# Substitutions in a minibinder against probable inactive acireductone dioxygenase 2

The target was probable inactive acireductone dioxygenase 2 from Caenorhabditis briggsae.

Target sequence: MQIWHMEPFPCGDRRLPHHVFPPKKITTTQLGALAGVQYYKVDLEDTASMKKRLSAVKTEKNVTFTDVFTVSETMLDFDDKMEQFYEAQTQKEDVISLVVEGTCYYDVEPEDDSWIRVQLEKGDLIVIPKGLSHRFTTTPQNFVKIQRFFSRKVEGTQG

Starting binder sequence: SDYTLMILELLQRIQNRFGVGLRLWWDKDGNLHPMISGAEKLSPKERAELERDLDALRELARKKKEEEDNQ

The predicted pose of the binder on its target:
């Protein structure tokens, strides 16, 4: 997982890094302090460790539902869906996402027009607190598979 | 065996094959159950195929639960 402040007026492809110049990296501790975002590393190759970590998250966040969210270039209406995923939004519940394959960005907006970009890869679990403005895109690889976790029966979650 | 990853793979394949939304939920006893959206547009033949794939998913969920209960 890598984290950085985004430039204020990013131009061009949303899937480029868009870090401030000079680059200003953020630690996971700083991300928690700035935005209330939590992070957990999940070792997907160690089944016992994975089950223990996920069970702890499920208990702490009162998780009752799960699904899989996959983005790839072959999906129907890919360009329109990528635009939709990148719209800033908030959720009534925490956003809990585990990357199981590929890479993506979650951007969070703890202060108006001040975005922090979180690059996620295999084994990264992010918790974006309810009410925090966020958006989603892939890296230029255009592929990610995410297991999502929910505490309520909710209809339609973009990303 | 890693039933969790097998379940996620099968879940994704079902969603893609039939163009449906599919979520799993844990009941109070820790059993996983499928919840489907968008299946109303399927033909009777497609519906029968979906039910067979859901049965395979239910079996993986049952095996996962049995493994956890034997810990």
């Amino acid at each position: 997982m890598q984290i950085w402040h985004m430039e204020p007026f990013p131009c061009g492809d949303r899937r480029l890094p868009h870090h401030v110049f000079p680059p200003k990296k953020i630690t996971t501790t700083q991300l928690g302090a700035l935005a209330g975002v939590q992070y957990y590393k999940v070792d997907l190759e160690d089944t016992a460790s994975m089950k223990k970590r996920l069970s702890a998250v499920k208990t702490e966040k009162n998780v009752t539902f799960t699904d899989v969210f996959t983005v790839s270039e072959t999906m129907l209406d890919f360009d329109d869906k990528m635009e939709q995923f990148y719209e800033a939004q908030t959720q009534k519940e925490d956003v809990i996402s585990l990357v199981v394959e590929g890479t993506c960005y979650y951007d969070v907006e703890p202060e108006d027009d001040s975005w922090i970009r979180v690059q996620l890869e295999k084994g990264d679990l992010i918790v974006i607190p309810k009410g925090l403005s966020h958006r989603f895109t892939t890296t230029p690889q255009n592929f990610v598979k995410i297991q999502r976790f929910f505490s309520r029966k909710v209809e339609g979650t973009q990303g | 065996s890693d039933y969790t990853l097998m379940i996620l793979e099968l879940l994704q394949r079902i969603q893609n094959r039939f163009g449906v939304g599919l979520r799993l939920w844990w009941d109070k006893d820790g059993n996983l159950h499928p919840m489907i959206s968008g299946a109303e547009k399927l033909s009777p033949k497609e519906r029968a195929e979906l039910e067979r794939d859901l049965d395979a998913l239910r079996e993986l969920a049952r095996k996962k639960k049995e493994e956890e209960d034997n810990q």

Every structure and every change in binding described here was computed rather than measured.

## Step 1: R23H+M35L+E67L

R23H+M35L+E67L greatly weakened predicted binding. In the starting binder, the first parent, R23 on strand 1 formed a salt bridge with target D67, M35 on strand 2 lay against target F65, and E67 on helix 2 had no lasting contact. The variant could not be placed reliably on the target, and no single substitution could be blamed.

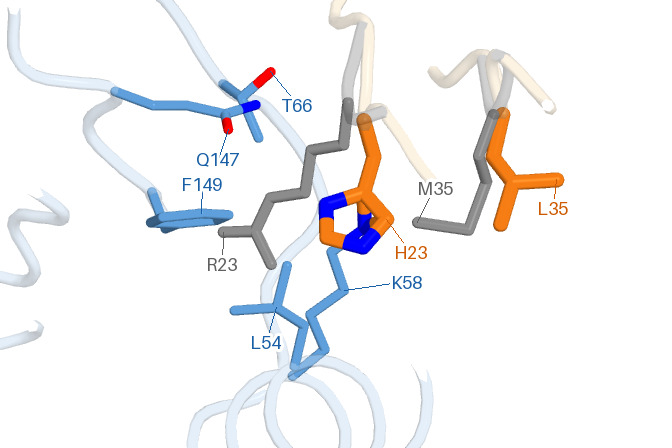
R23H and M35L with target L54, K58, T66, Q147 and F149, the parent overlaid on the new pose (old side chains gray, new ones orange, target residues blue). Here and below, any dashes link polar atoms that lie close in one sampled model; the discussion ignores those that don't recur across predictions.

## Step 2: L24M+W26Q

With L24M+W26Q engineered in, the binder was predicted to be a far looser partner. On the parent's strand 1, L24 and W26 made backbone hydrogen bonds with target T66 and T64, as neighboring strands do in a sheet. W26 also rested against target K58 and V63 through T66. No dependable pose remained, plausibly because glutamine could not replace the broad indole ring, although L24M may have contributed.

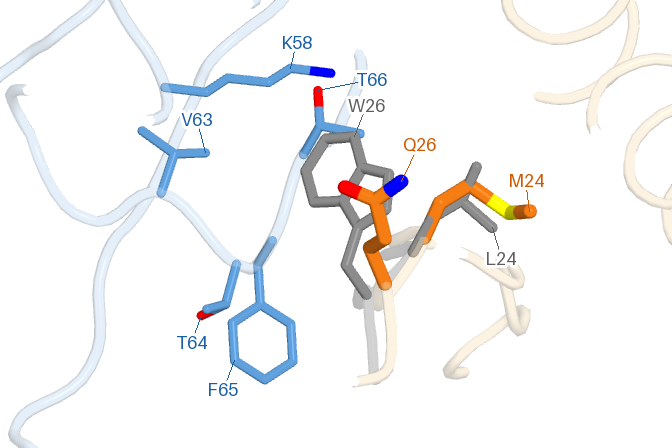
W26Q and L24M with target K58, V63, T64, F65 and T66.

## Step 3: L11M+L24T+M35E

Swapped into the parent, L11M+L24T+M35E severely impaired modelled binding. L11 on helix 1 had touched target V68, while L24 and M35 had met target T66 and F65. The variant's position was uncertain. A charge beside the nonpolar ring of target F65 may have been costly, but the substitutions were not tested separately.

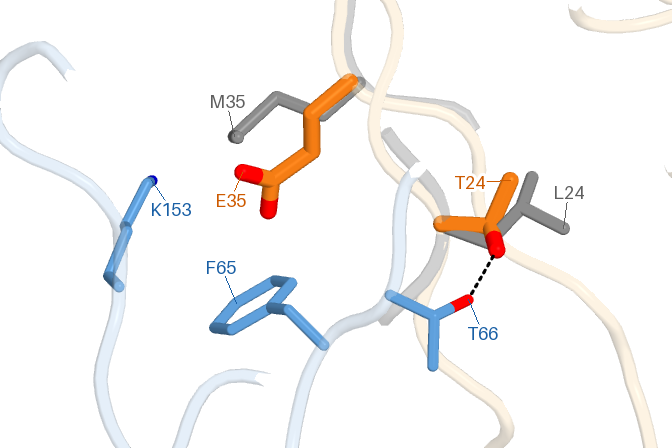
L24T and M35E with target F65, T66 and K153.

## Step 4: L5S+W26S

L5S+W26S sharply reduced computed binding. L5 on helix 1 had only grazed target L44, whereas W26 had covered a wide patch along the target strand. With no trustworthy pose to inspect, loss of the tryptophan ring was the likelier cause, though an unproven one.

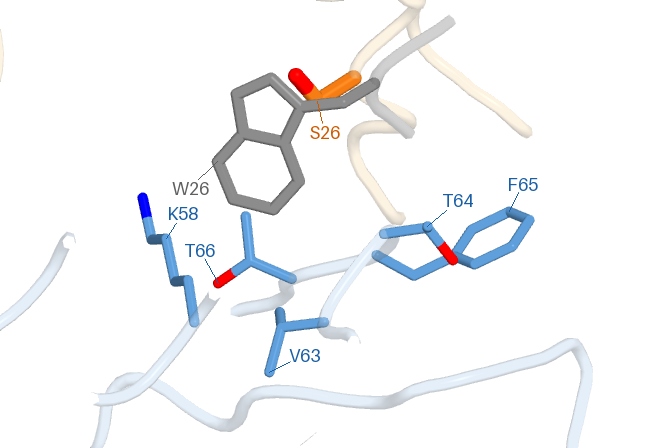
W26S with target K58, V63, T64, F65 and T66.

## Step 5: L5M+L8Y

Carrying L5M+L8Y, the binder was expected to hold the target much more loosely. Both positions lay on helix 1, where L8 had leaned on target Q147. Tyrosine may have been too bulky there, but the variant had no clear binding mode, and L5M could not be ruled out.

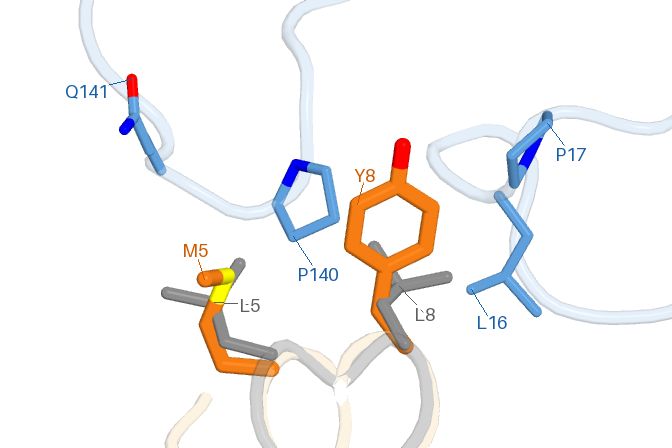
L8Y and L5M with target L16, P17, P140 and Q141, the parent overlaid on the new pose.

## Step 6: R23N+L24G+W26F

Introducing R23N+L24G+W26F greatly impaired predicted binding. Together they removed the charge that had paired with target D67, put a flexible glycine opposite target T66 and shrank the ring at position 26. Any of these might have undermined strand 1, and no reliable complex emerged. The starting binder remained the parent.

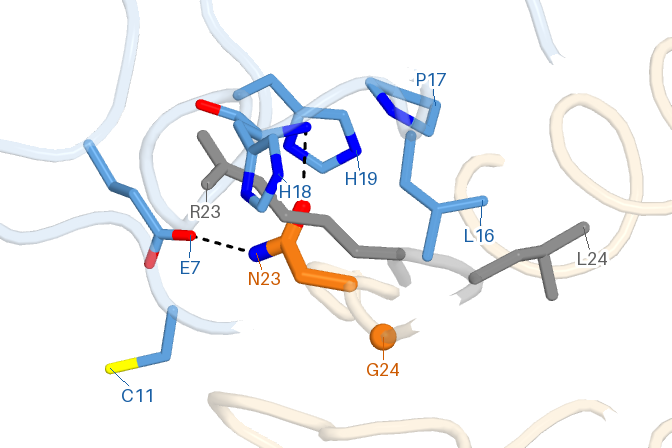
R23N and L24G with target E7, C11 and L16 through H19, the parent overlaid on the new pose.

## Step 7: D2N+Q12E+A56E

D2N+Q12E+A56E greatly improved predicted binding. On helix 1, Q12 had touched target V68 and hydrogen-bonded to target T70. E12 kept that bond, settled against target T70 and added a salt bridge with target K145. Loop residue 2 only skimmed the target before and after, and position 56 on helix 2 had no steady partner.

Glutamate offered a negative charge to the lysine with nearly the shape of glutamine, making Q12E the most plausible contributor, though it was not isolated. All three substitutions passed into the new parent.

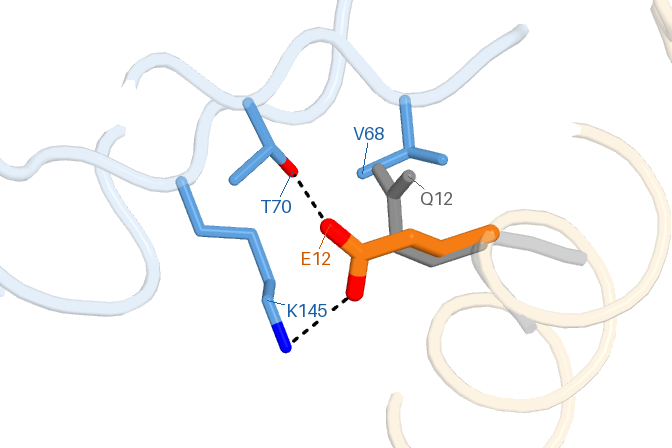
Q12E with target V68, T70 and K145.

## Step 8: W25R

With W25R built in, the binder was predicted to be an essentially unchanged partner. Arginine lay against target F65 as tryptophan had, suggesting that this strand 1 contact did not need an aromatic ring. Elsewhere, binder S1 gained hydrogen bonds to target L44 and T47, while packing on target V100 and K51 was lost. The parent was kept.

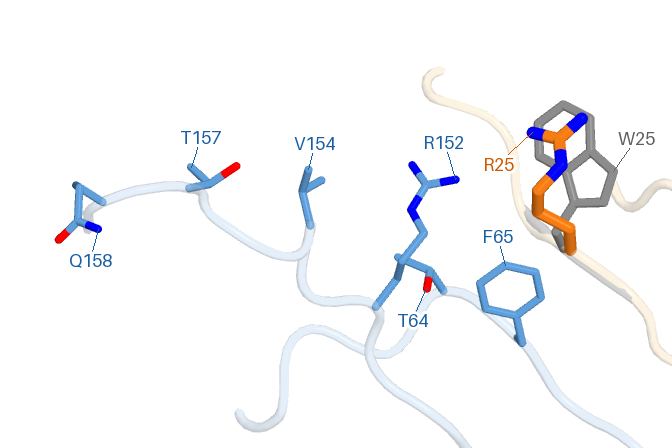
W25R with target T64, F65, R152, V154, T157 and Q158.

## Step 9: Q15L

Placed in the parent, Q15L severely impaired computed binding. Q15 on helix 1 had only brushed target V68, yet the leucine variant found no dependable pose. The contacts did not explain so large a loss, and glutamine was retained.

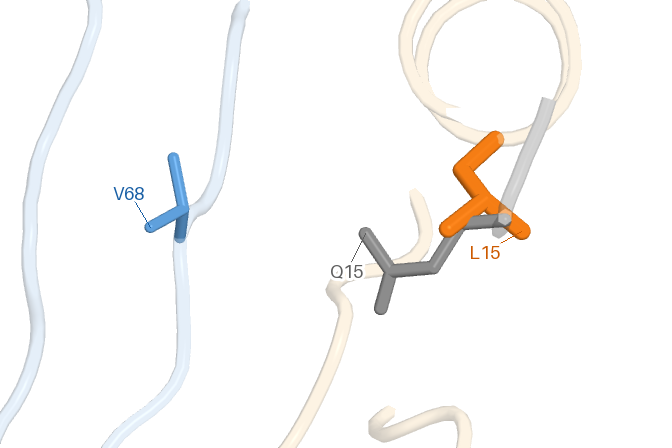
Q15L with target V68.

## Step 10: L8F+L11M

L8F+L11M weakened modelled binding. F8 reached beyond target Q147 to target V68, V100, K145 and I146, and M11 touched target D67 as well as V68. However, binder E12 lost its hydrogen bond and packing with target T70. The new side chains may have nudged helix 1 out of its earlier fit, and the pair was set aside.

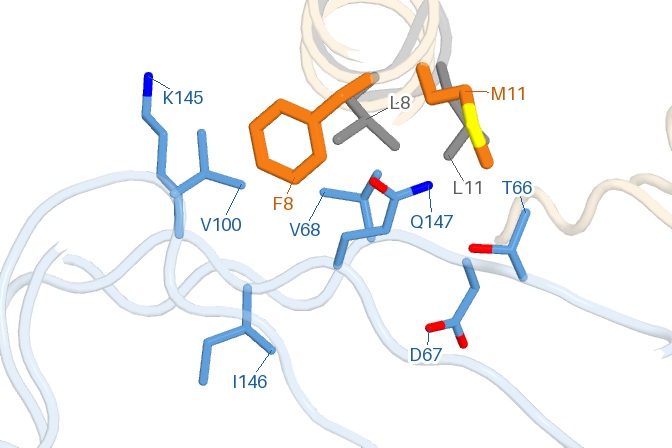
L8F and L11M with target T66 through V68, V100 and K145 through Q147.

## Step 11: T4H

Engineering in T4H made the binder a tighter predicted partner. Like threonine, histidine at this helix 1 position rested on target M50, but it also hydrogen-bonded to target Q147, probably because its ring carried a polar group farther out. Binder N2, L8 and W26 gained packing with target T47, V68 and F149, respectively, while R23 stopped packing against target D67. This variant became the parent.

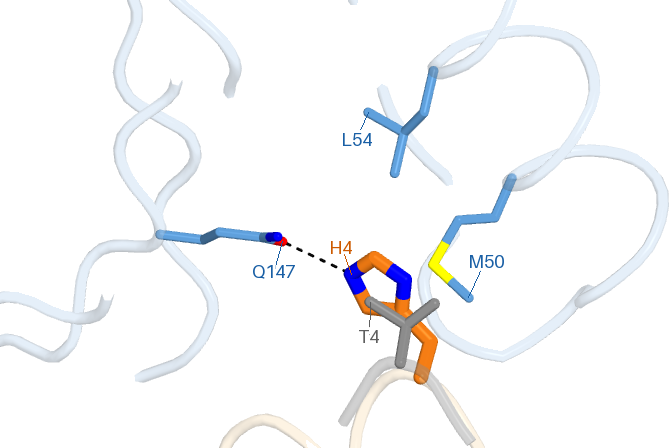
T4H with target M50, L54 and Q147.

## Step 12: L11M+I36V

Swapped into the parent, L11M+I36V boosted computed binding. M11 kept leucine's contact with target V68 and extended to target D67, as a longer, unbranched side chain could. Position 36 on strand 2 had no persistent target contact in either form. The contacts thus pointed to methionine, although an indirect effect of valine remained possible. Both were carried forward.

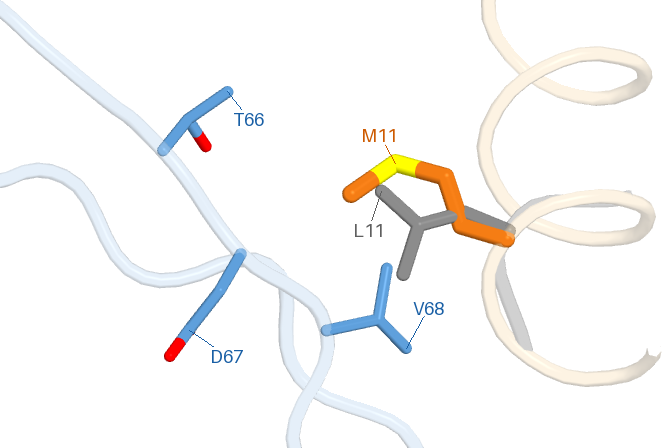
L11M with target T66, D67 and V68.

## Step 13: L8F

L8F alone weakened predicted binding. The ring kept leucine's contacts with target V68 and Q147 and added target V100, K145 and I146, and binder H4 also packed more widely. Yet E12 lost packing with target T70, W26 left target F149, and binder E68 lost its backbone hydrogen bond to target K51. The extra bulk seemed to come at the expense of the fit elsewhere, and leucine stayed.

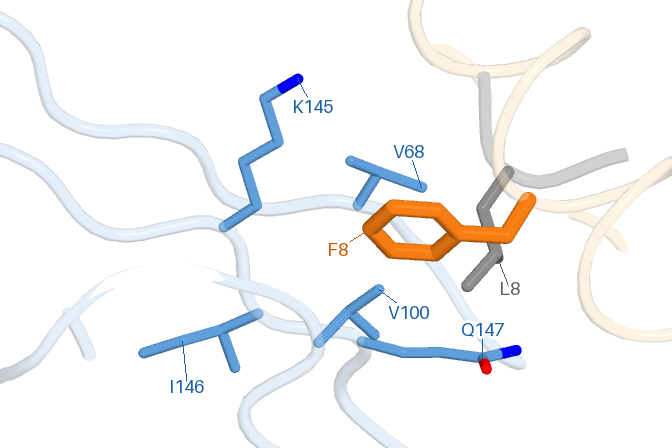
L8F with target V68, V100, K145, I146 and Q147.

## Step 14: E68R

With E68R, the binder was expected to be a looser partner. Near the end of helix 2, E68 had lain against target K51 and made a backbone hydrogen bond to it. Arginine still touched that lysine but lacked the bond and brought a positive charge close to it. Repulsion was a reasonable explanation, and the parent stood.

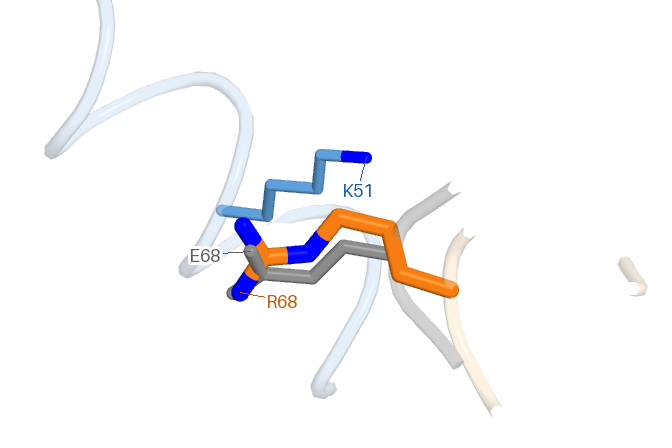
E68R with target K51.

## Step 15: H4T+L8F

Introduced together, H4T+L8F greatly impaired modelled binding. Threonine kept neither histidine's packing on target M50 nor its hydrogen bond to target Q147, while F8 met target V68, V100 and Q147. Binder N2 lost its hold on target L44 and T47, and M11 left target D67, although R23 formed a salt bridge there.

Because L8F alone had cost less in the same parent, the further loss pointed to the removal of histidine. Neither substitution was kept.

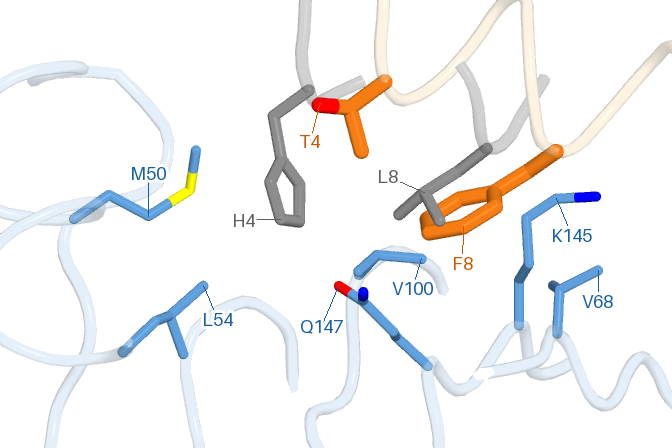
L8F and H4T with target M50, L54, V68, V100, K145 and Q147.

## Step 16: L24W

L24W sharply weakened predicted binding. Tryptophan preserved the backbone hydrogen bond with target T66 and added packing against it. Binder W26, however, lost target F149, and R23 came near the like charge of target R152. The large ring may have shifted strand 1, but these changes only partly explained the size of the loss. The parent was retained.

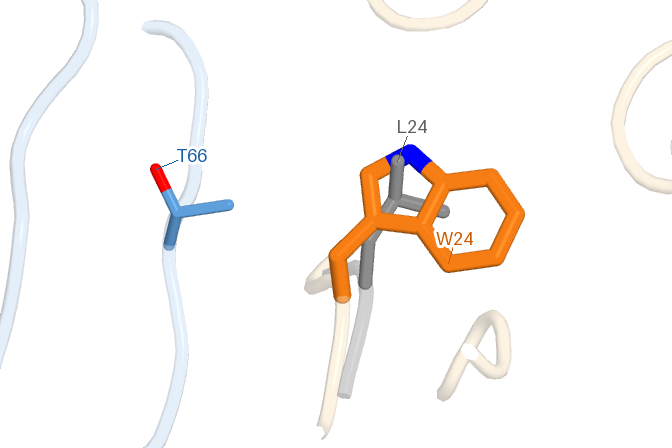
L24W with target T66.

## Step 17: N2M+R23M

Fitted with N2M+R23M, the binder was predicted to hold the target about as well as before. M2 gave up asparagine's hydrogen bond to the backbone of target L44 and its contact with target T47, but binder S1 took over similar roles. M23 touched target F65, as arginine had, and also target F150. Gains and losses may have balanced, and the parent stayed.

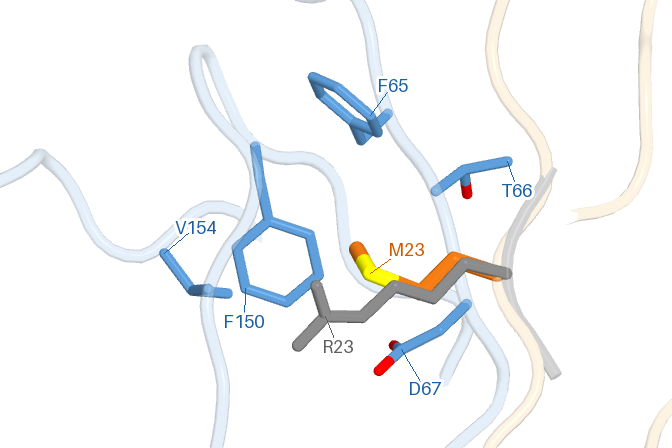
R23M with target F65, T66, D67, F150 and V154.

## Step 18: E9D

Placed in the parent, E9D left computed binding about the same. E9 on helix 1 had no steady contact in this parent, whereas aspartate formed a salt bridge with target K145. That lysine already had binder E12 as a partner, and L8 and M11 lost contact with target V68, either of which might explain the lack of benefit. E9D was not adopted.

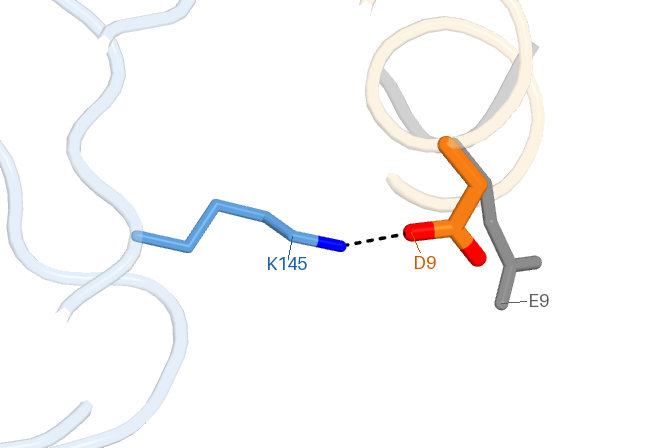
E9D with target K145.

## Step 19: L8I+L24Q+W25Q

L8I+L24Q+W25Q had essentially no effect on predicted binding. Isoleucine, the same size as leucine, kept target V68 and Q147 and also reached target V100 and K145. Q24 maintained the backbone bond with target T66, and Q25 still lay on target F65, although W26 lost target F149. Strand pairing apparently tolerated these polar side chains, but the variant did not replace the parent.

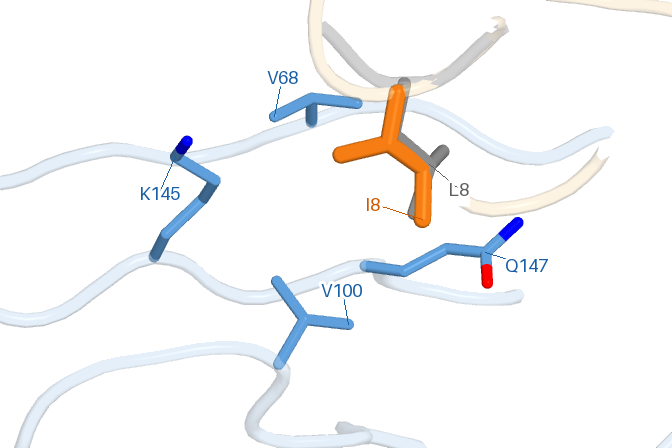
L8I with target V68, V100, K145 and Q147.

## The best design and what the target favored

The best design came from step 12 and carried D2N+T4H+L11M+Q12E+I36V+A56E. It was predicted to bind far better than the starting binder, with a confidently modelled interface.

Final binder sequence: SNYHLMILELMERIQNRFGVGLRLWWDKDGNLHPMVSGAEKLSPKERAELERDLDELRELARKKKEEEDNQ

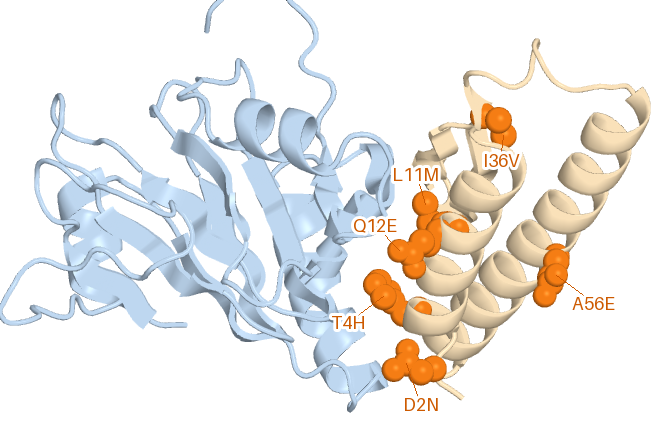
The whole final complex, with the target pale blue, the binder pale orange and side chains that differ from the start as orange spheres.

The predictions favored a binder strand paired with target T64 and T66 through the backbones of positions 26 and 24. Tryptophan suited position 26, spanning a patch that included target K58, F65 and F149. Every variant lacking it fared far worse, though each also carried other substitutions. Position 24 accommodated leucine or, in combination, glutamine, and positions 23 and 25 tolerated other fairly long side chains against target F65.

On helix 1, the predictions favored histidine at 4 for target M50 and Q147, a medium-sized aliphatic residue at 8, and glutamine over leucine at 15. Methionine at 11, over target D67 and V68, and glutamate at 12, beside target T70 and K145, were also favored, though only as parts of combinations. On helix 2, glutamate at 68 suited target K51.

The changes to avoid, by these predictions, were aromatic bulk at position 8, tryptophan at 24, leucine at 15, a positive charge beside target K51, and the loss of binder H4 or W26.